# Editing a minibinder, side chain by side chain

Our target is a maltose/galactoside acetyltransferase domain-containing protein from Mucorales.

Here is its sequence: MATTEKQKMLAGEHYFAYDEELNKDRGEATSKMAVLNAATTDNEQRLAAEALFGRVGTGCYVRPNFRCDYGYNIMLGDNVTINYDCVFLDCGKITIGDHTDLGPGVHVYAVTHPLNPDDRKTQLEQGKDVIIGEGCWIGGGAIICPGVTIGNGSTIGAGAVVTKDIPDNVLAVGNPAKVVKSVK

And here is our starting minibinder: SERREDLREFALAEYRLLLEAFEDVDDEELVRLARDSLFGPDGKDGFLAKFGFSEEERARMRARFR

Structure prediction before any mutation:
């Protein structure tokens, strides 16, 4: 049997974004997001998050309106807070460690398109995993670019654009984000 | 609304964090990068403009931020 487009996506290879299986998966994610964003009790939110995310630990809190592509490529540890209006483009895997807090309007882009315009006409995409460590504070409005790893204990200043890996236990700010100092 | 008020409180907390963190930072380029993220290069856009702070409020906050 030939490799499916979903298998290509999960393997980090270039894949056709409008493949029928992937279209169906995004439709299912849309329905699950609607349930999550409409939840009015902690129990409803927990069940909806468990249905949407690939993994969600205990004590997580996700404020509306959360947006993502698939949901099942998102892995949350314990005690993760995702504040208002966050967007996760989880064509690649997005992993967030325990006790990490995301401010409102944080965008995590775990996907790229080809730079060549002719290649883009084919609707090819490639997942680029993003890893956010444990004990981080991601400032509101920050953008986390594809393939970035943010080290444990680090703080990203509000509005920053993180284009490269960030070490453990630092403050990084600005566009592009630069390390300012150790916070330990 | 409650959401708008919550967003302003989070934005203020983030601004205060950066004020404190930059008290002892001598690298003027790092100061500029942080200031521009918060306020925009011209003081007209940036993170705080998106969270309901008036132009006058942002000007006062920018002046405090070195």
């Amino acid at each position: 049997m030939a490799t499916t487009e979903k298998q290509k996506m999960l393997a980090g290879e270039h894949y056709f974004a409008y493949d029928e299986e992937l279209n169906k998966d995004r439709g299912e994610a849309t329905s699950k997001m609607a349930v999550l964003n409409a939840a009015t009790t902690d129990n409803e939110q927990r069940l909806a998050a468990e249905a949407l995310f690939g993994r969600v630990g205990t004590g997580c809190y996700v404020r509306p309106n959360f947006r993502c592509d698939y949901g099942y490529n998102i892995m949350l540890g314990d005690n993760v807070t995702i504040n208002y209006d966050c967007v996760f483009l989880d064509c690649g895997k997005i992993t967030i460690g325990d006790h990490t807090d995301l401010g409102p309007g944080v965008h995590v882009y775990a996907v790229t398109h080809p730079l060549n315009p002719d290649d883009r006409k084919t609707q090819l995409e490639q997942g680029k995993d993003v890893i956010i460590g444990e004990g981080c504070w991601i400032g509101g409005g920050a953008i986390i670019c594809p393939g970035v790893t943010i080290g444990n204990g680090s703080t990203i200043g509000a509005g920053a654009v993180v284009t490269k890996d960030i070490p453990d236990n630092v403050l990084a700010v600005g566009n592009p984000a630069k390390v300012v100092k150790s916070v330990k | 609304s409650e959401r708008r008020e919550d967003l302003r409180e989070f934005a203020l907390a983030e601004y205060r964090l950066l004020l404190e963190a930059f008290e002892d930072v001598d690298d003027e380029e790092l100061v500029r990068l942080a200031r521009d993220s918060l306020f925009g290069p011209d003081g007209k856009d940036g993170f705080l403009a998106k969270f309901g702070f008036s132009e006058e409020e942002r000007a006062r906050m920018r002046a405090r931020f070195r």

Every structure and binding effect we look at is a computed prediction, not a laboratory measurement.

## 1. Positions 6 and 37

We begin with glutamate in place of the binder's Asp6 and tyrosine in place of Ser37, which appear to compromise predicted binding severely. In the starting design, our baseline, Asp6 forms a salt bridge with target Arg63 and hydrogen-bonds to target Tyr84, while Ser37 rests against target Gly159. The mutant cannot be placed reliably. Perhaps a ring won't fit so near the target's backbone, but we can't separate the edits.

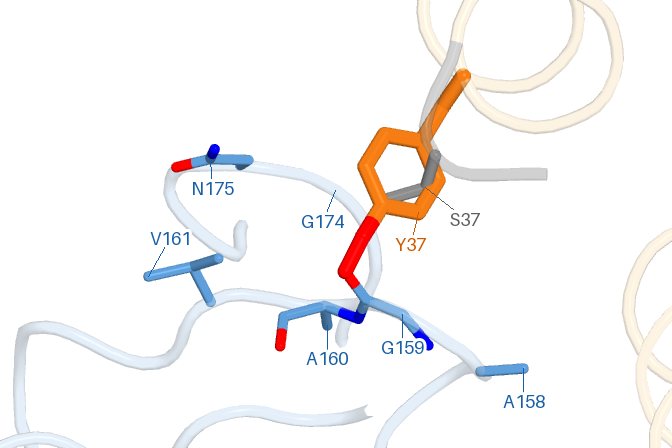
Tyrosine in place of Ser37 near target Gly159, with the old side chain gray, the new one orange and target residues blue. In every panel, a dashed line is a polar contact in that particular model; the text goes by what most predictions agree on, which may be fewer bonds.

## 2. Positions 10 and 17

What methionines in place of Phe10 and Leu17 do to predicted binding is strengthen it greatly. Met10 keeps the ring's contacts with target Asn83 and Pro104 and adds Tyr84. Met17 lies on target Trp137, as leucine does, and binder Leu18 picks up target Gly157. Flexible, nonpolar chains may settle better here. The credit goes to the pair, and both enter the baseline.

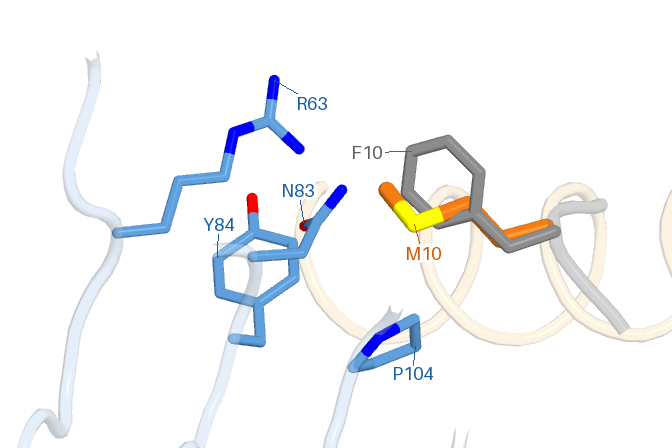
Methionine in place of Phe10, among target Asn83, Tyr84 and Pro104.

## 3. Positions 6 and 34

Next, isoleucine in place of Asp6 and phenylalanine in place of Ala34. Predicted verdict: a badly impaired binder, with no trustworthy bound structure. Isoleucine cannot pair with target Arg63, and phenylalanine may crowd target Val173, which alanine already touches. Either could be responsible.

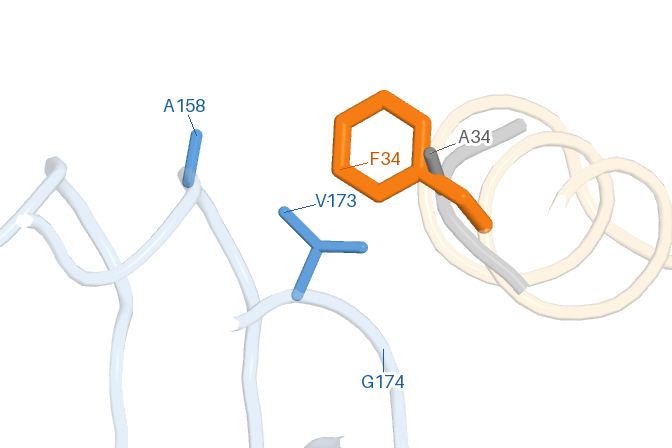
Phenylalanine in place of Ala34, beside target Val173.

## 4. Position 21

If we put leucine in place of Ala21, binding would be expected to suffer heavily. Ala21 hydrogen-bonds through its backbone to target Lys181. Leucine has the same backbone, so we might suspect its bulk, though the mutant's position is too uncertain to check.

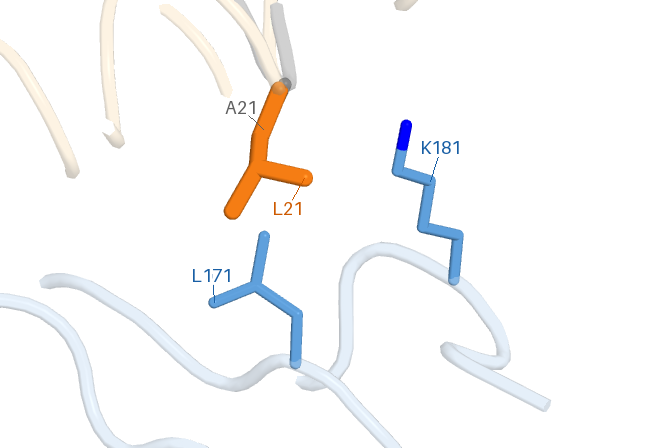
Leucine in place of Ala21, near target Leu171 and Lys181.

## 5. Position 22

Tyrosine in place of Phe22 in the binder sharply weakens modelled binding. Phe22 nestles against target Val173 and Val180, whereas the mutant finds no convincing fit. We've added only a hydroxyl, but burying one against valines, which offer it no partner, is probably costly.

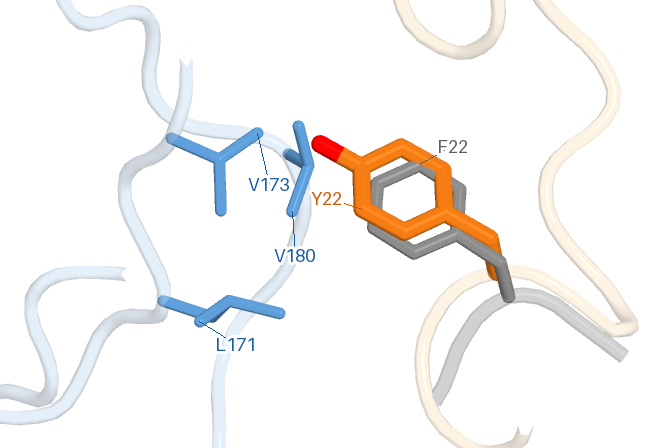
Tyrosine in place of Phe22, with target Leu171, Val173 and Val180.

## 6. Position 3

When tryptophan in place of Arg3 is modelled, the complex is destabilized. Arginine does two jobs, leaning on target Tyr84 and forming a salt bridge with target Asp85. Tryptophan does only the first, so the lost charge pair is the likely cost.

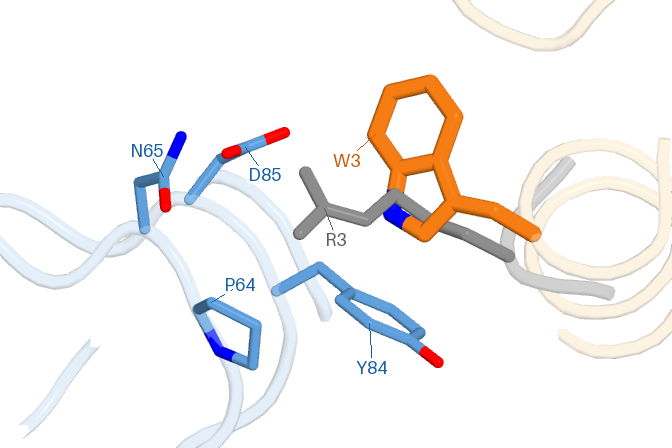
Tryptophan in place of Arg3, beside target Tyr84 and Asp85.

## 7. Positions 22 and 34

By the calculation, tryptophan in place of Phe22 with serine in place of Ala34 appears to compromise binding badly. Both original residues touch target Val173, and no dependable complex emerges without them. This nonpolar patch may object to the larger ring, the polar serine or both.

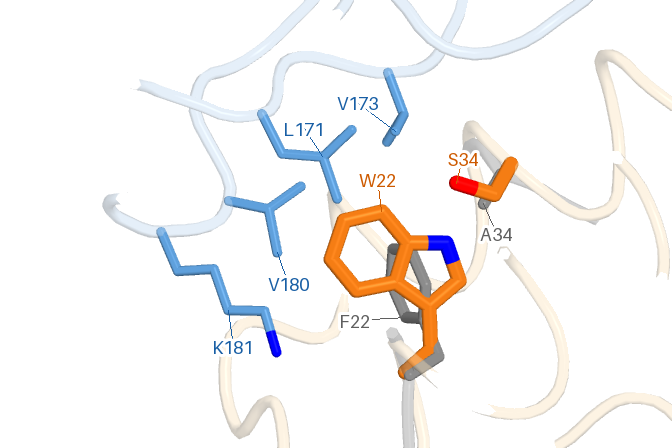
Tryptophan in place of Phe22 and serine in place of Ala34, overlaid on the baseline's pose near target Val173 and Val180.

## 8. Position 51

What arginine in place of Phe51 does to computed binding is weaken it greatly. The ring's packing against target Pro104 gives way to a hydrogen bond with that proline's backbone. Meanwhile, binder Met10, Glu14 and Leu18 lose target Tyr84, Trp137 and Gly157, respectively. Accommodating the charge may shift the whole binder.

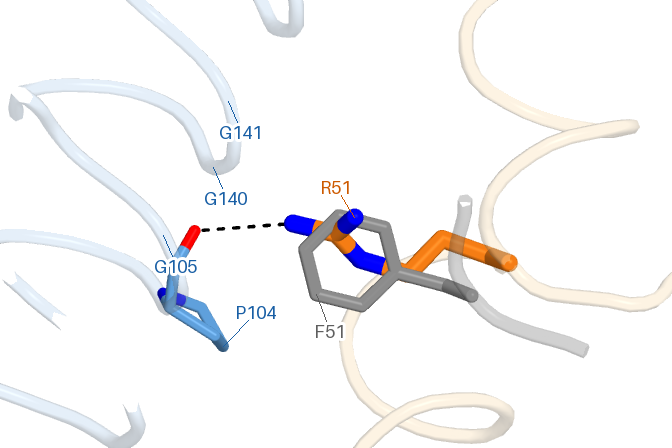
Arginine in place of Phe51, near target Pro104.

## 9. Positions 21 and 25

Now valine in place of Ala21 and serine in place of Val25. Computed verdict: a much poorer binder, with no clear placement. Branched valine might disturb the backbone bond to target Lys181. Binder Val25 only grazes target Val180, so position 21 is the likelier cause, although this mutant doesn't isolate it.

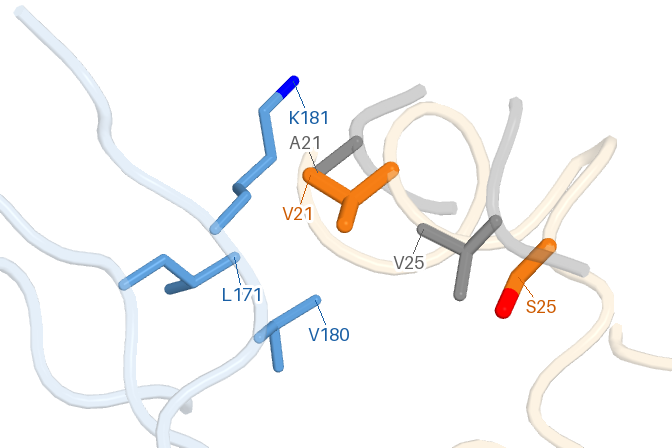
Valine in place of Ala21 and serine in place of Val25, near target Val180 and Lys181.

## 10. Position 24

If tryptophan stood in place of Asp24, we predict binding would be severely compromised. This loop aspartate forms a salt bridge with target Lys181, which a large neutral ring cannot do. That is a plausible cause, though we have no reliable mutant complex to inspect.

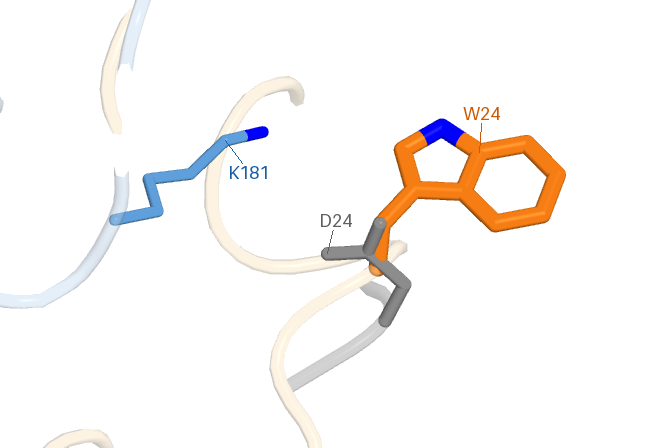
Tryptophan in place of Asp24, beside target Lys181.

## 11. Positions 6 and 37

Arginine in place of Asp6, with tyrosine in place of Ser37, greatly weakens predicted binding. How this mutant sits is unresolved. Arginine would bring a like charge toward target Arg63, and tyrosine may again be too large beside target Gly159.

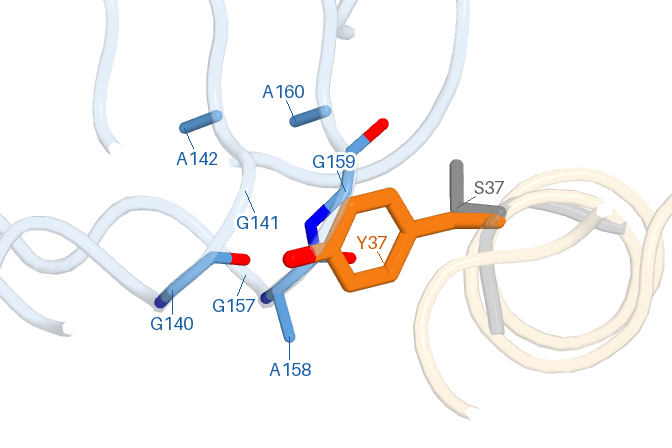
Tyrosine in place of Ser37, overlaid on the baseline's pose near target Ala158, Gly159 and Ala160.

## 12. Position 21

When we model aspartate in place of Ala21, the complex is strongly destabilized. You might expect an acid to suit nearby target Lys181, yet no credible arrangement appears. Leucine, valine and aspartate are all larger than alanine, which suggests that space is the limit.

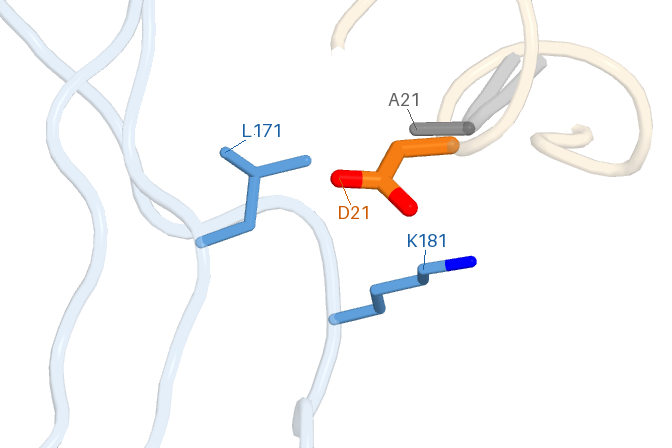
Aspartate in place of Ala21, near target Leu171 and Lys181.

## 13. Positions 6 and 47

Glutamate in place of Asp6 with tyrosine in place of Phe47 appears to boost predicted binding. Glu6 keeps the bonds to target Arg63 and Tyr84, and its longer chain also lies against that tyrosine. Tyr47 retains target Gly140 and Ala158 and adds Gly141. Elsewhere, binder Arg3 gains a hydrogen bond to the backbone of target Pro64, while binder Glu14 and Phe51 lose target Trp137 and Pro104, respectively.

We can't divide the credit, and both edits join the baseline. But with Glu6 tolerated here, Tyr37 looks like the problem in our first mutant.

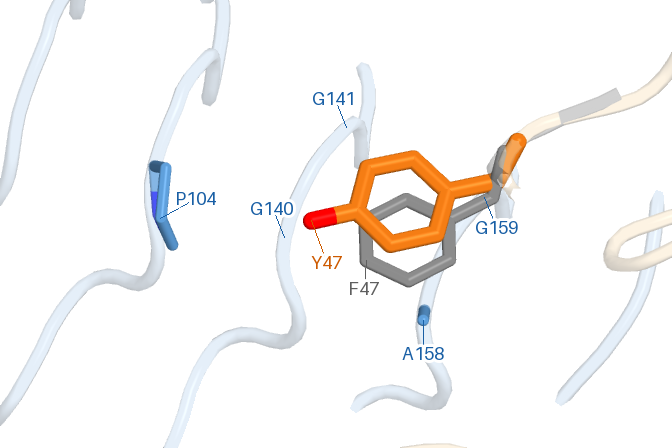
Tyrosine in place of Phe47, with target Gly140, Gly141 and Ala158.

## 14. Position 51

What methionine in place of Phe51 does to modelled binding is strengthen it. In this baseline, Phe51 has no lasting contact with the target. Met51 merely brushes target Pro104, and binder Arg3 loses its bond to target Pro64, so the contacts don't explain the gain. We carry Met51 forward.

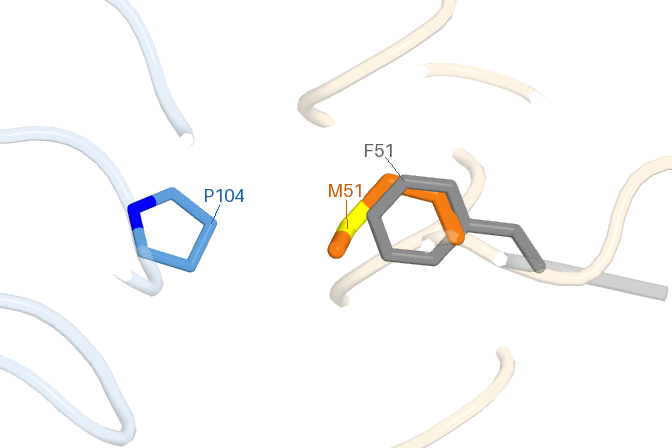
Methionine in place of Phe51, beside target Pro104.

## 15. Position 33

Take histidine in place of Leu33. Predicted verdict: an impaired binder. Leucine rests on target Lys178. Histidine keeps that contact, adds target Gly174, Asn175 and Pro176, and hydrogen-bonds to the proline's backbone. These extra contacts don't account for a loss; perhaps stripping water from a polar ring costs more than they return.

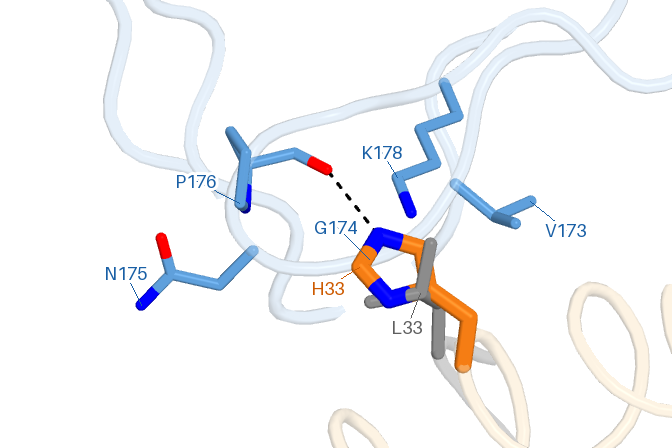
Histidine in place of Leu33, near target Gly174, Asn175, Pro176 and Lys178.

## 16. Positions 25 and 33

If we put aspartate in place of Val25 and alanine in place of Leu33, binding would be expected to fall steeply. In this baseline, Val25 sits against target Val180, a contact aspartate gives up. Ala33 loses target Lys178 and only skims Gly174. Binder Phe22 also leaves target Val173, while binder Asp26 takes over Asp24's salt bridge to target Lys181. Lost nonpolar packing, from either edit or both, is the likely cause.

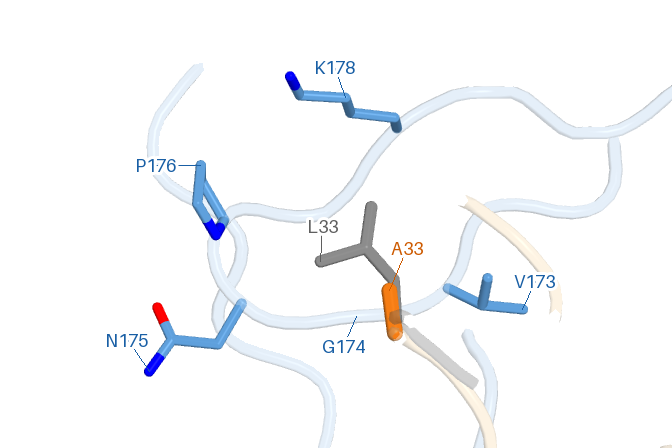
Alanine in place of Leu33, near target Gly174 and Lys178.

## What this target wants

The best design in the series carries Glu6, Met10, Met17, Tyr47 and Met51. Its interface is confidently modelled, and it is predicted to bind far better than the start.

Here is its sequence: SERREELREMALAEYRMLLEAFEDVDDEELVRLARDSLFGPDGKDGYLAKMGFSEEERARMRARFR

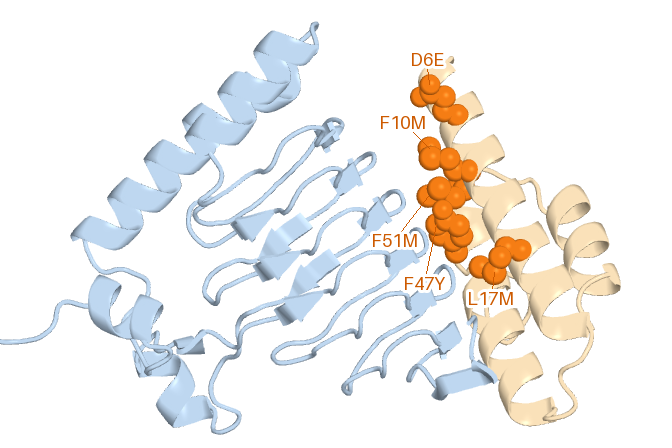
The whole final complex, with the target pale blue, the binder pale orange and side chains that differ from the start as orange spheres.

Along the binder's first helix, the predictions favor complementary charges: arginine at 3 for target Asp85, and an acid at 6 for target Arg63 and Tyr84. They favor methionines at 10 and 17, judged as a pair, against target Pro104 and Trp137. Binder Leu7 and Glu14 also meet this surface, but go untested.

Around target Val173, Lys178 and Val180, they favor nonpolar binder residues: Phe22, Val25, Leu33 and Ala34, alongside the untested Leu30. Target Lys181 is best served by binder Asp24 and a small Ala21. On the third helix, they favor tyrosine at 47, in company with Glu6, against the target's glycines, and methionine at 51.

They argue against anything larger at 21, probably against bulk at 34 and 37, and against a hydroxyl at 22, histidine at 33, arginine at 51 or giving up the salt bridges. And as His33 and Arg51 show us, a new hydrogen bond need not mean better predicted binding.